The target was a toxin from Gammaproteobacteria.

Target sequence: MARYKLSELAEEDLRLISAKTIEKWGLSQAKKYVSLLHETMIQIATTPTLGRNRPELFETARSFPAQKHIVYYWQTEAGIEVARILHQRMDVLIAFE

Starting minibinder sequence: MSLEFLLLEIEILALIQEAAKEGSPEQLKEFKALYAEFLKSRKKNEDDEEALDKAYRKFEKKLEKFLKKNGASEKEFQKMMKKIFRKRQ

Modelled complex:
Amino acid sequence: MARYKLSELAEEDLRLISAKTIEKWGLSQAKKYVSLLHETMIQIATTPTLGRNRPELFETARSFPAQKHIVYYWQTEAGIEVARILHQRMDVLIAFE
Amino acid sequence: MSLEFLLLEIEILALIQEAAKEGSPEQLKEFKALYAEFLKSRKKNEDDEEALDKAYRKFEKKLEKFLKKNGASEKEFQKMMKKIFRKRQ
Repeated sequence: MARYKLSELAEEDLRLISAKTIEKWGLSQAKKYVSLLHETMIQIATTPTLGRNRPELFETARSFPAQKHIVYYWQTEAGIEVARILHQRMDVLIAFE
Repeated sequence: MSLEFLLLEIEILALIQEAAKEGSPEQLKEFKALYAEFLKSRKKNEDDEEALDKAYRKFEKKLEKFLKKNGASEKEFQKMMKKIFRKRQ
């Protein structure tokens, strides 16, 4: 079965998303939001070519929208590895320093 | 990555936010250190199912000791333990 892994930076991105969502909307909404992000990342892991090529970030980079965030990832033999999960309004070039 | 771990982390983050409001900085620091140790072990063993299960069991034991040491917040942590370890089984 196709899987996704989170890089250390992507794990930190998701922790920040979770913490902010709990603070603003409460525990129940945070669980719903993160569940939707998870479902999208499973979808990408199953069909990694769904995302746009983003070679300006790094050679094998792809991106795909998930709710109000964008998942940046690359394909692996088992599925994908997620490089970052950034808010859709964030300047992606700064985040990939 | 499993949804179960992501939901566990949300529960822990909520607990950290509540503990920060209630003002035991030393208890919060100790809990954050305990959780950080678990996160490192989980990441190190993420591709080894048996080692990963052992990491969860170790975290459970340390969390239980922490709760006994800090009885004033035990009800909140007991509720979290029931959610976490019941679903883990």

The structures and effects described here are predictions from a structural model, and none has been verified by experiment.

## Variant 1: E9D

The first change, E9D, gave what was probably a better binder, going by the prediction. In the starting design, E9 on the binder's first helix lay against target R15 and formed a salt bridge with it. Aspartate kept the negative charge on a side chain one carbon shorter, and it made no lasting contact with the target.

New contacts appeared elsewhere. Binder Y35 settled against target R15, binder M1 against target E11, and binder E11 against target L27. The shorter side chain may have let R15 sit against the tyrosine, with the added packing outweighing a salt bridge that had to compete with water. This variant became the current lead.

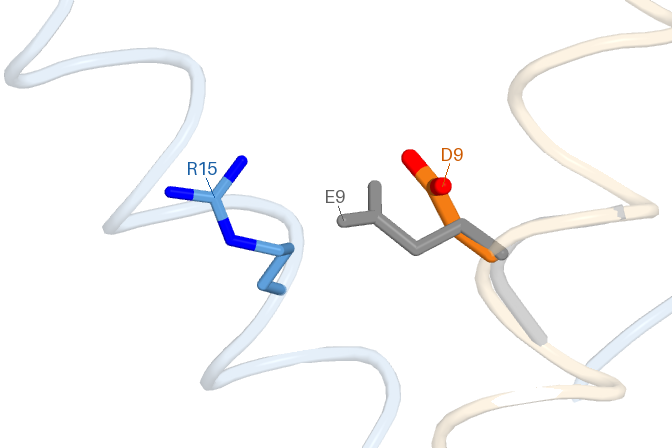
The E9D change beside target R15, with the old side chain in gray, the new one in orange and the target in blue. In every panel, a dashed line is a polar contact in that particular model; the description keeps to bonds found in a majority of the models.

## Variant 2: L39Q

After L39Q, the binder showed a large loss in predicted affinity relative to the current lead. L39, on the binder's second helix, had rested against target R15, whereas glutamine found no stable partner. The contacts of binder Y35 with target R15 and of binder M1 with target E11 also disappeared.

Arginine is charged at its tip, but its carbon stem and flat face can pack against nonpolar groups. Leucine probably offered that kind of surface, and polar glutamine was a poor substitute. L39 was kept.

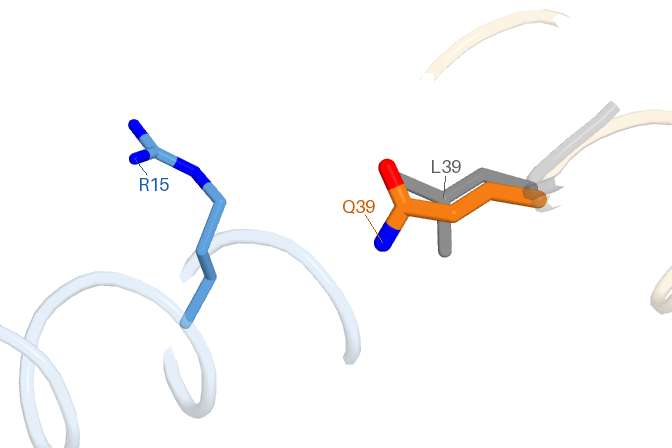
Binder position 39 before and after L39Q, with target R15.

## Variant 3: I10V, E11K, K43H and Y56L

The variant combining I10V, E11K, K43H and Y56L showed better binding in the model. On the first helix, valine at position 10 kept isoleucine's contacts with target I22, A30 and V34 but no longer reached K31. Next door, the new lysine still lay against target K31, although the glutamate's salt bridge to that residue and its contact with target L27 were gone.

On the second helix, binder K43 had touched target E8 and hydrogen bonded to the backbone of target L6. Histidine instead nestled against target S7, E8 and E11, and hydrogen bonded to the last of these. Position 56, on the third helix, had no regular contact with the target before or after.

The histidine's fit is a plausible source of the gain, but the four changes came together and none can be credited alone. All were carried forward with E9D as the current lead.

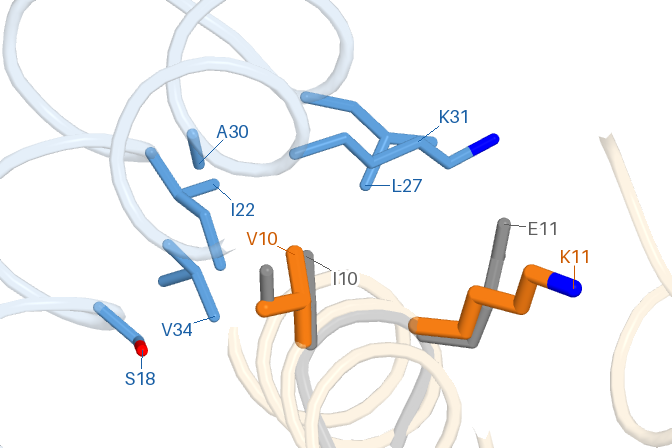
The binder's I10V and E11K changes among target S18, I22, L27, A30, K31 and V34.

## Variant 4: L6F, A14Y, Y35L and E46Q

In the computational screen, L6F, A14Y, Y35L and E46Q together were predicted to weaken binding severely. In the current lead, binder L6 sat against target L14, V34 and H38, binder A14 against target I22, and binder Y35 against target R15. Binder E46, in a loop, touched target K5 and lay near the like charge of target E11.

The variant could not be placed reliably on the target, so there were no new contacts to interpret. Aromatic rings at positions 6 and 14 may have crowded the first helix away from its site, though this variant could not separate the four effects. The changes were dropped.

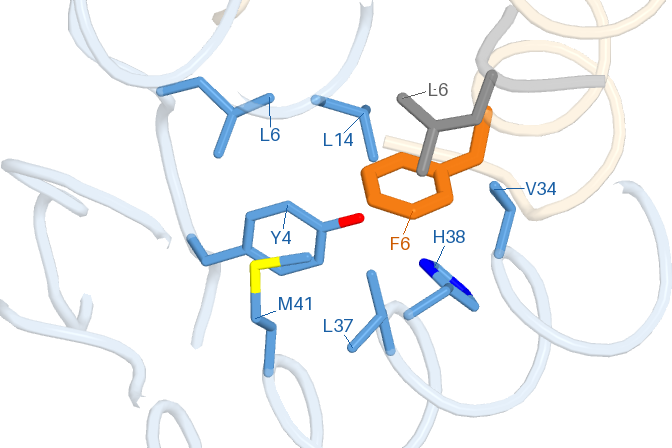
The binder's L6F change, with target residues including L14, V34, L37 and H38.

## Variant 5: L13V

The binder with L13V roughly matched the current lead in predicted affinity. Leucine at this first-helix position had leaned on target R15. Valine kept that contact and added target A19 and I22, while binder R42 formed a salt bridge with target E11.

In exchange, binder L6 lost touch with target L14, and binder V10 with target I22. The gains and losses appear to have cancelled, so a residue with more neighbours did not make a better interface overall. The lead retained L13.

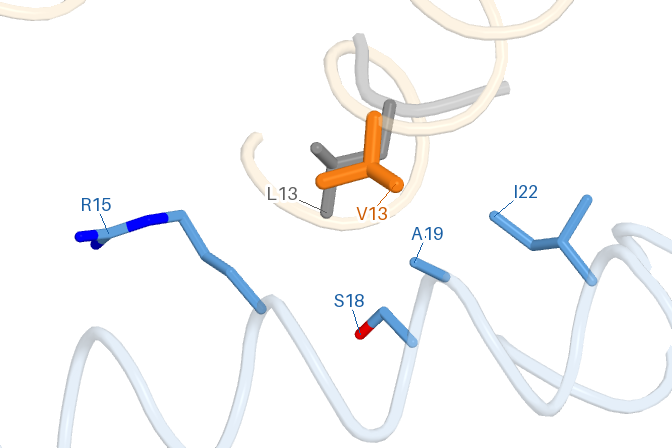
The L13V change alongside target R15, S18, A19 and I22.

## Variant 6: L7M, L39G, E46D and R88Y

L7M, L39G, E46D and R88Y made what the model judged to be probably a worse binder. On the first helix, methionine kept leucine's contact with target K31 and also reached V34. Aspartate at position 46 still touched target K5 and was no longer close to the negative charge of target E11. Position 88, in the binder's tail, did not engage the target in either form.

Those shifts looked harmless, but glycine at position 39 left no side chain to support target R15. As with L39Q, binder Y35 lost target R15 and binder M1 lost target E11. The salt bridge from binder D47 to target K5 went too. The resemblance makes L39G the likeliest cause, although it was not tried alone. None of these changes was kept.

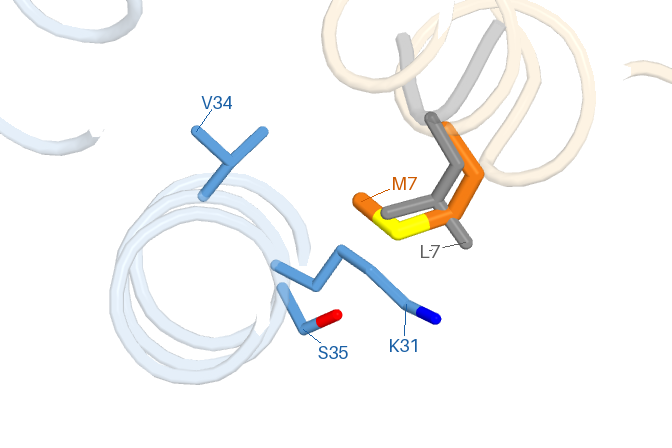
The L7M change near target K31, V34 and S35.

## Variant 7: M1K, K11I, R42M and R88Y

After M1K, K11I, R42M and R88Y, computed affinity fell far below that of the current lead. Binder M1 had made a backbone-to-backbone hydrogen bond with Y4 on a target strand and had tucked against target Y4, L6 and E11. Binder K11 had touched target K31, binder R42 had sat near the like charge of target R15, and binder R88 had no regular partner.

The model gave no trustworthy arrangement for the new complex. Putting a charge where methionine met the target's tyrosine and leucine could explain the loss, but the other changes may have contributed. The lead stayed as it was.

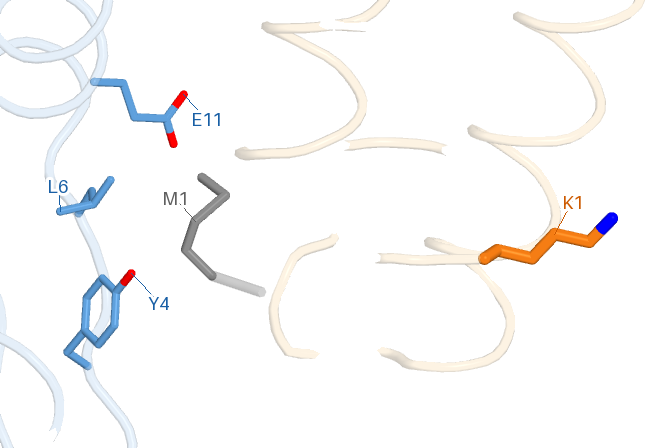
The M1K change overlaid on the earlier design's pose, with target Y4, L6 and E11.

## Variant 8: E4M

The E4M variant showed essentially unchanged binding in the prediction. Although position 4 belongs to the binder's first helix, neither glutamate nor methionine held a contact with the target there. Binder M1 gained a backbone hydrogen bond to target Y4, with no evident benefit. The new hydrophobic side chain presumably had nothing on the target to cover, and the change was not adopted.

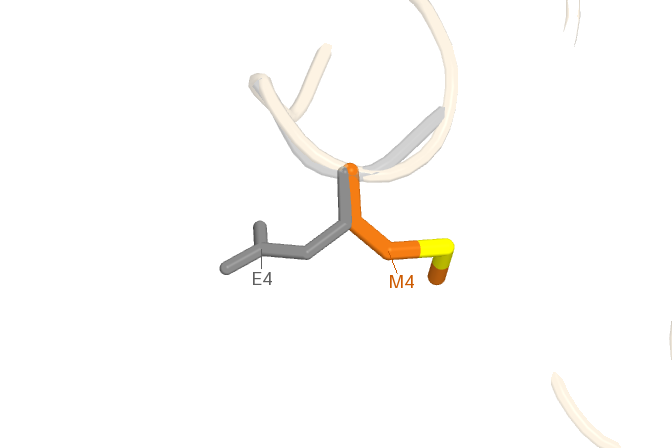
The E4M change on the binder, with no target residue near enough to be drawn.

## Variant 9: R88M

R88M was predicted to leave binding about where it was. This residue sits in the loop at the binder's C-terminus, and neither arginine nor methionine made a persistent contact with the target. Removing the positive charge therefore seemed to matter little to the interface. The lead kept R88.

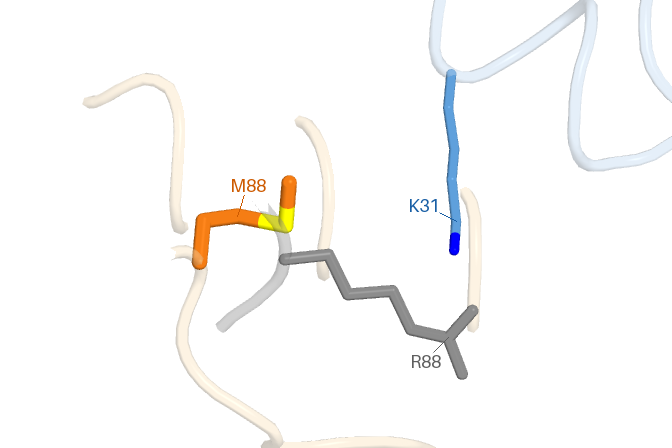
The R88M change, shown with target K31.

## Variant 10: L6F

The binder with L6F alone was expected to underperform the current lead by a wide margin. The leucine had fitted against target L14, V34 and H38, and with phenylalanine the model no longer found a dependable binding mode.

Both side chains are hydrophobic, so the trouble was probably size and shape: a broad, rigid ring may not fit a space that suits a branched leucine. This change was enough by itself to produce a loss like that of variant 4, though that does not show the other changes there were harmless. Binder L6 stayed.

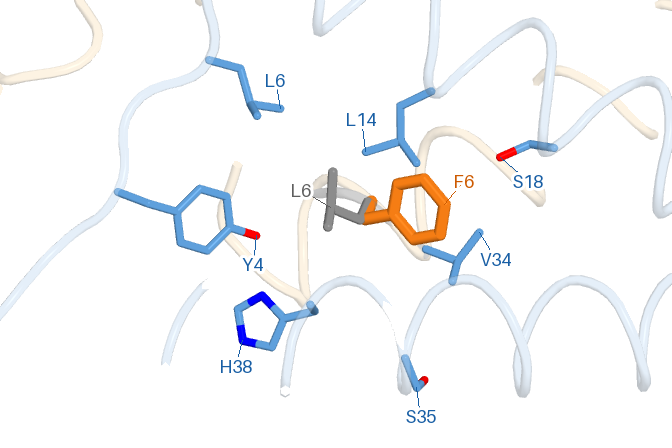
The binder's L6F change laid onto the earlier design's pose, among target residues including L14, S18, V34 and H38.

## Variant 11: L3F, L6K, D9E and R42G

L3F, L6K, D9E and R42G produced what was probably a much worse binder, according to the model. Binder L3, early in the first helix, had rested on target S35 and H38, beside the patch occupied by binder L6. Binder D9 had only grazed target R15, and binder R42 had been close to that same arginine.

No credible bound structure emerged. Lysine at position 6 would bring a charge against target L14 and V34, which makes it a strong suspect. However, the variant also enlarged position 3, undid the favorable E9D and put a flexible glycine into the second helix. The whole set was discarded.

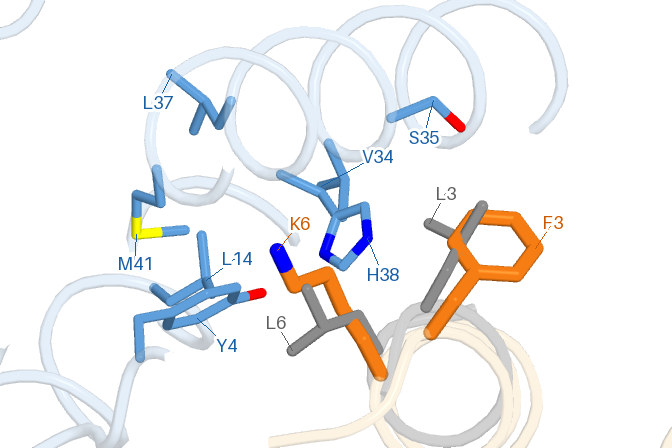
The L6K and L3F changes superimposed on the earlier design's pose, with target residues including L14, V34, S35 and H38.

## Variant 12: Y35F

After Y35F, modelled affinity was on a par with the current lead. Phenylalanine is tyrosine without the hydroxyl group, and it lay against target R15 from the second helix as tyrosine had. This suggests that the ring provided the contact and the hydroxyl added little. With nothing gained, Y35 remained in the lead.

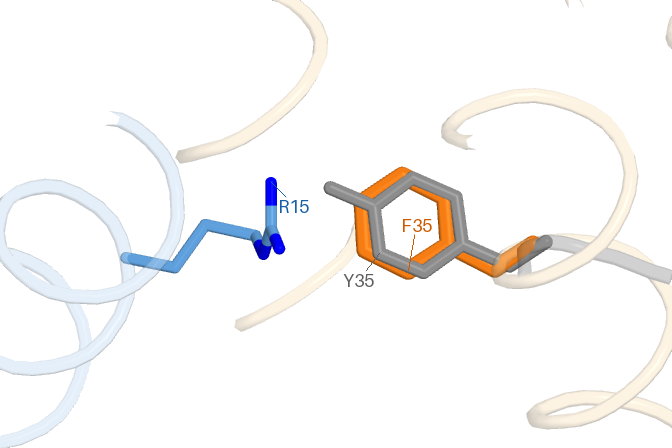
The Y35F change next to target R15.

## Variant 13: R88N

The R88N variant showed much the same predicted binding as the current lead. Asparagine, like arginine, formed no sustained contact with the target. Charged, hydrophobic and small polar side chains had now performed alike here, as would be expected of a tail position outside the interface. The change was not carried forward.

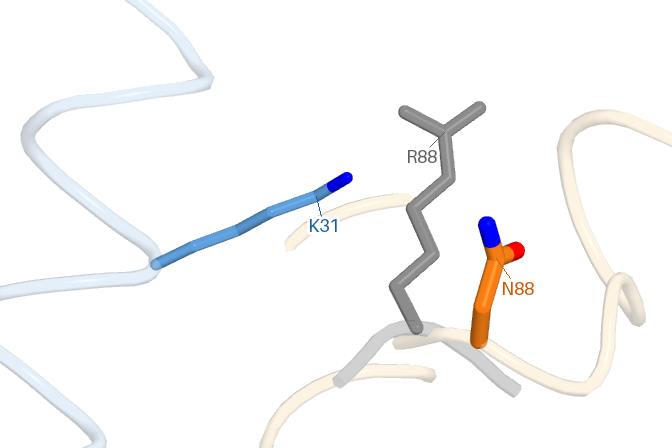
Binder position 88 before and after R88N, with target K31.

## Variant 14: L3N

In the screen, L3N was predicted to weaken binding sharply. Leucine had covered target S35 and H38, and the asparagine variant could not be positioned on the target with any confidence.

Serine and histidine might look like natural partners for a polar residue. But a histidine ring also offers a flat surface for packing, and asparagine is costly to pull out of water unless its hydrogen bonds line up. Asparagine also favors helices less than leucine does. Either effect could have contributed, and L3 was retained.

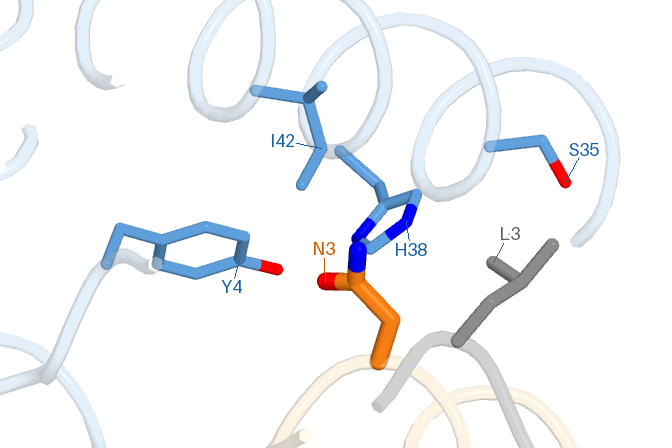
The L3N change placed on the earlier design's pose, with target Y4, S35, H38 and I42.

## Variant 15: V10I, L13I, E46L and R88M

The binder with V10I, L13I, E46L and R88M fell short of the current lead in computed affinity. Isoleucine at position 10 regained target K31 while keeping I22, A30 and V34. Isoleucine at position 13 added target A19 and I22 to R15, and binder M1 gained a backbone hydrogen bond to target Y4. Leucine at position 46 lost target K5 and only brushed target E11, while position 88 remained unengaged.

These contacts do not clearly explain the loss. R88M had been neutral alone, which points toward the other changes without singling one out. The lead was unchanged.

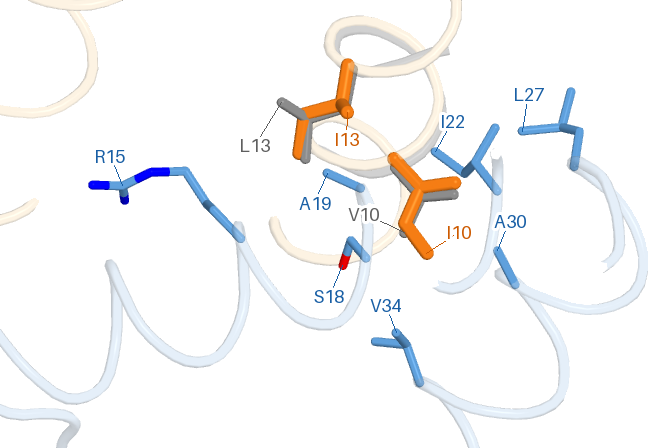
The V10I and L13I changes among target residues including R15, A19, I22, A30 and V34.

## Variant 16: L39K

L39K yielded what was probably a far worse binder, as modelled. Where leucine had pressed against target R15, lysine made only glancing contact. Once again, binder Y35 lost target R15 and binder M1 lost target E11.

Repulsion between lysine and arginine may have played a part, but the same contacts vanished in the variants carrying uncharged glutamine and glycine. The explanation that best fits all three is the loss of leucine's nonpolar surface. The change was rejected.

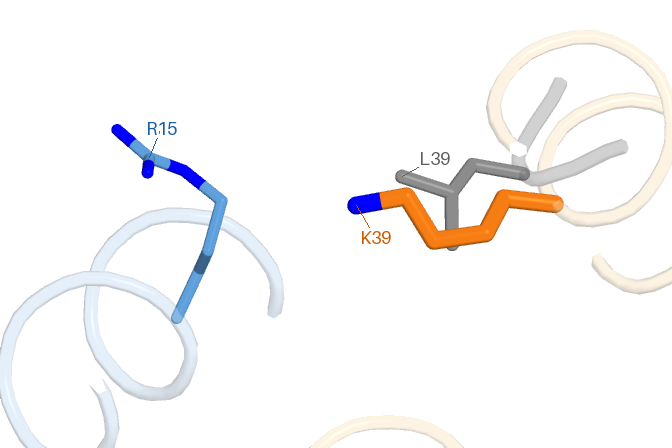
The L39K change beside target R15.

## The final design

The best design was variant 3, which carried E9D, I10V, E11K, K43H and Y56L. It was predicted to bind far better than the starting design, and its interface was modelled with confidence.

Final sequence: MSLEFLLLDVKILALIQEAAKEGSPEQLKEFKALYAEFLKSRHKNEDDEEALDKALRKFEKKLEKFLKKNGASEKEFQKMMKKIFRKRQ

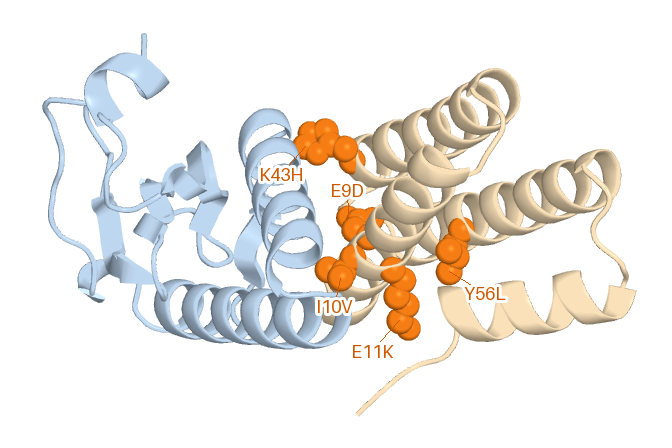
The final complex, with the target in pale blue, the binder in pale orange and the side chains that differ from the start as orange spheres.

## What this target wants from a binder

The predictions favor a first helix with modestly sized hydrophobic side chains facing the target. The clearest needs are leucine at binder position 3, against target S35 and H38, and leucine at position 6, against target L14, V34 and H38. Binder L7, V10 and A14 extend this face over target I22, A30, K31 and V34. At its ends, binder M1 and Q17 hydrogen bond to the target backbone at Y4 and A19, though neither was tested alone.

Around target R15, the model favors packing over a salt bridge, with leucine at binder position 39, tyrosine or phenylalanine at 35, and the shorter aspartate at 9. Histidine at binder position 43 appears to suit target S7, E8 and E11, although it arrived with other changes, and binder D47 pairs with target K5.

The changes to avoid are a polar or charged replacement for binder L39, asparagine at position 3, and a bulky ring or, probably, a charge at position 6. The single changes tried at binder positions 4, 13 and 88 offered no predicted benefit, and extra contacts alone were not a dependable guide to better predicted binding.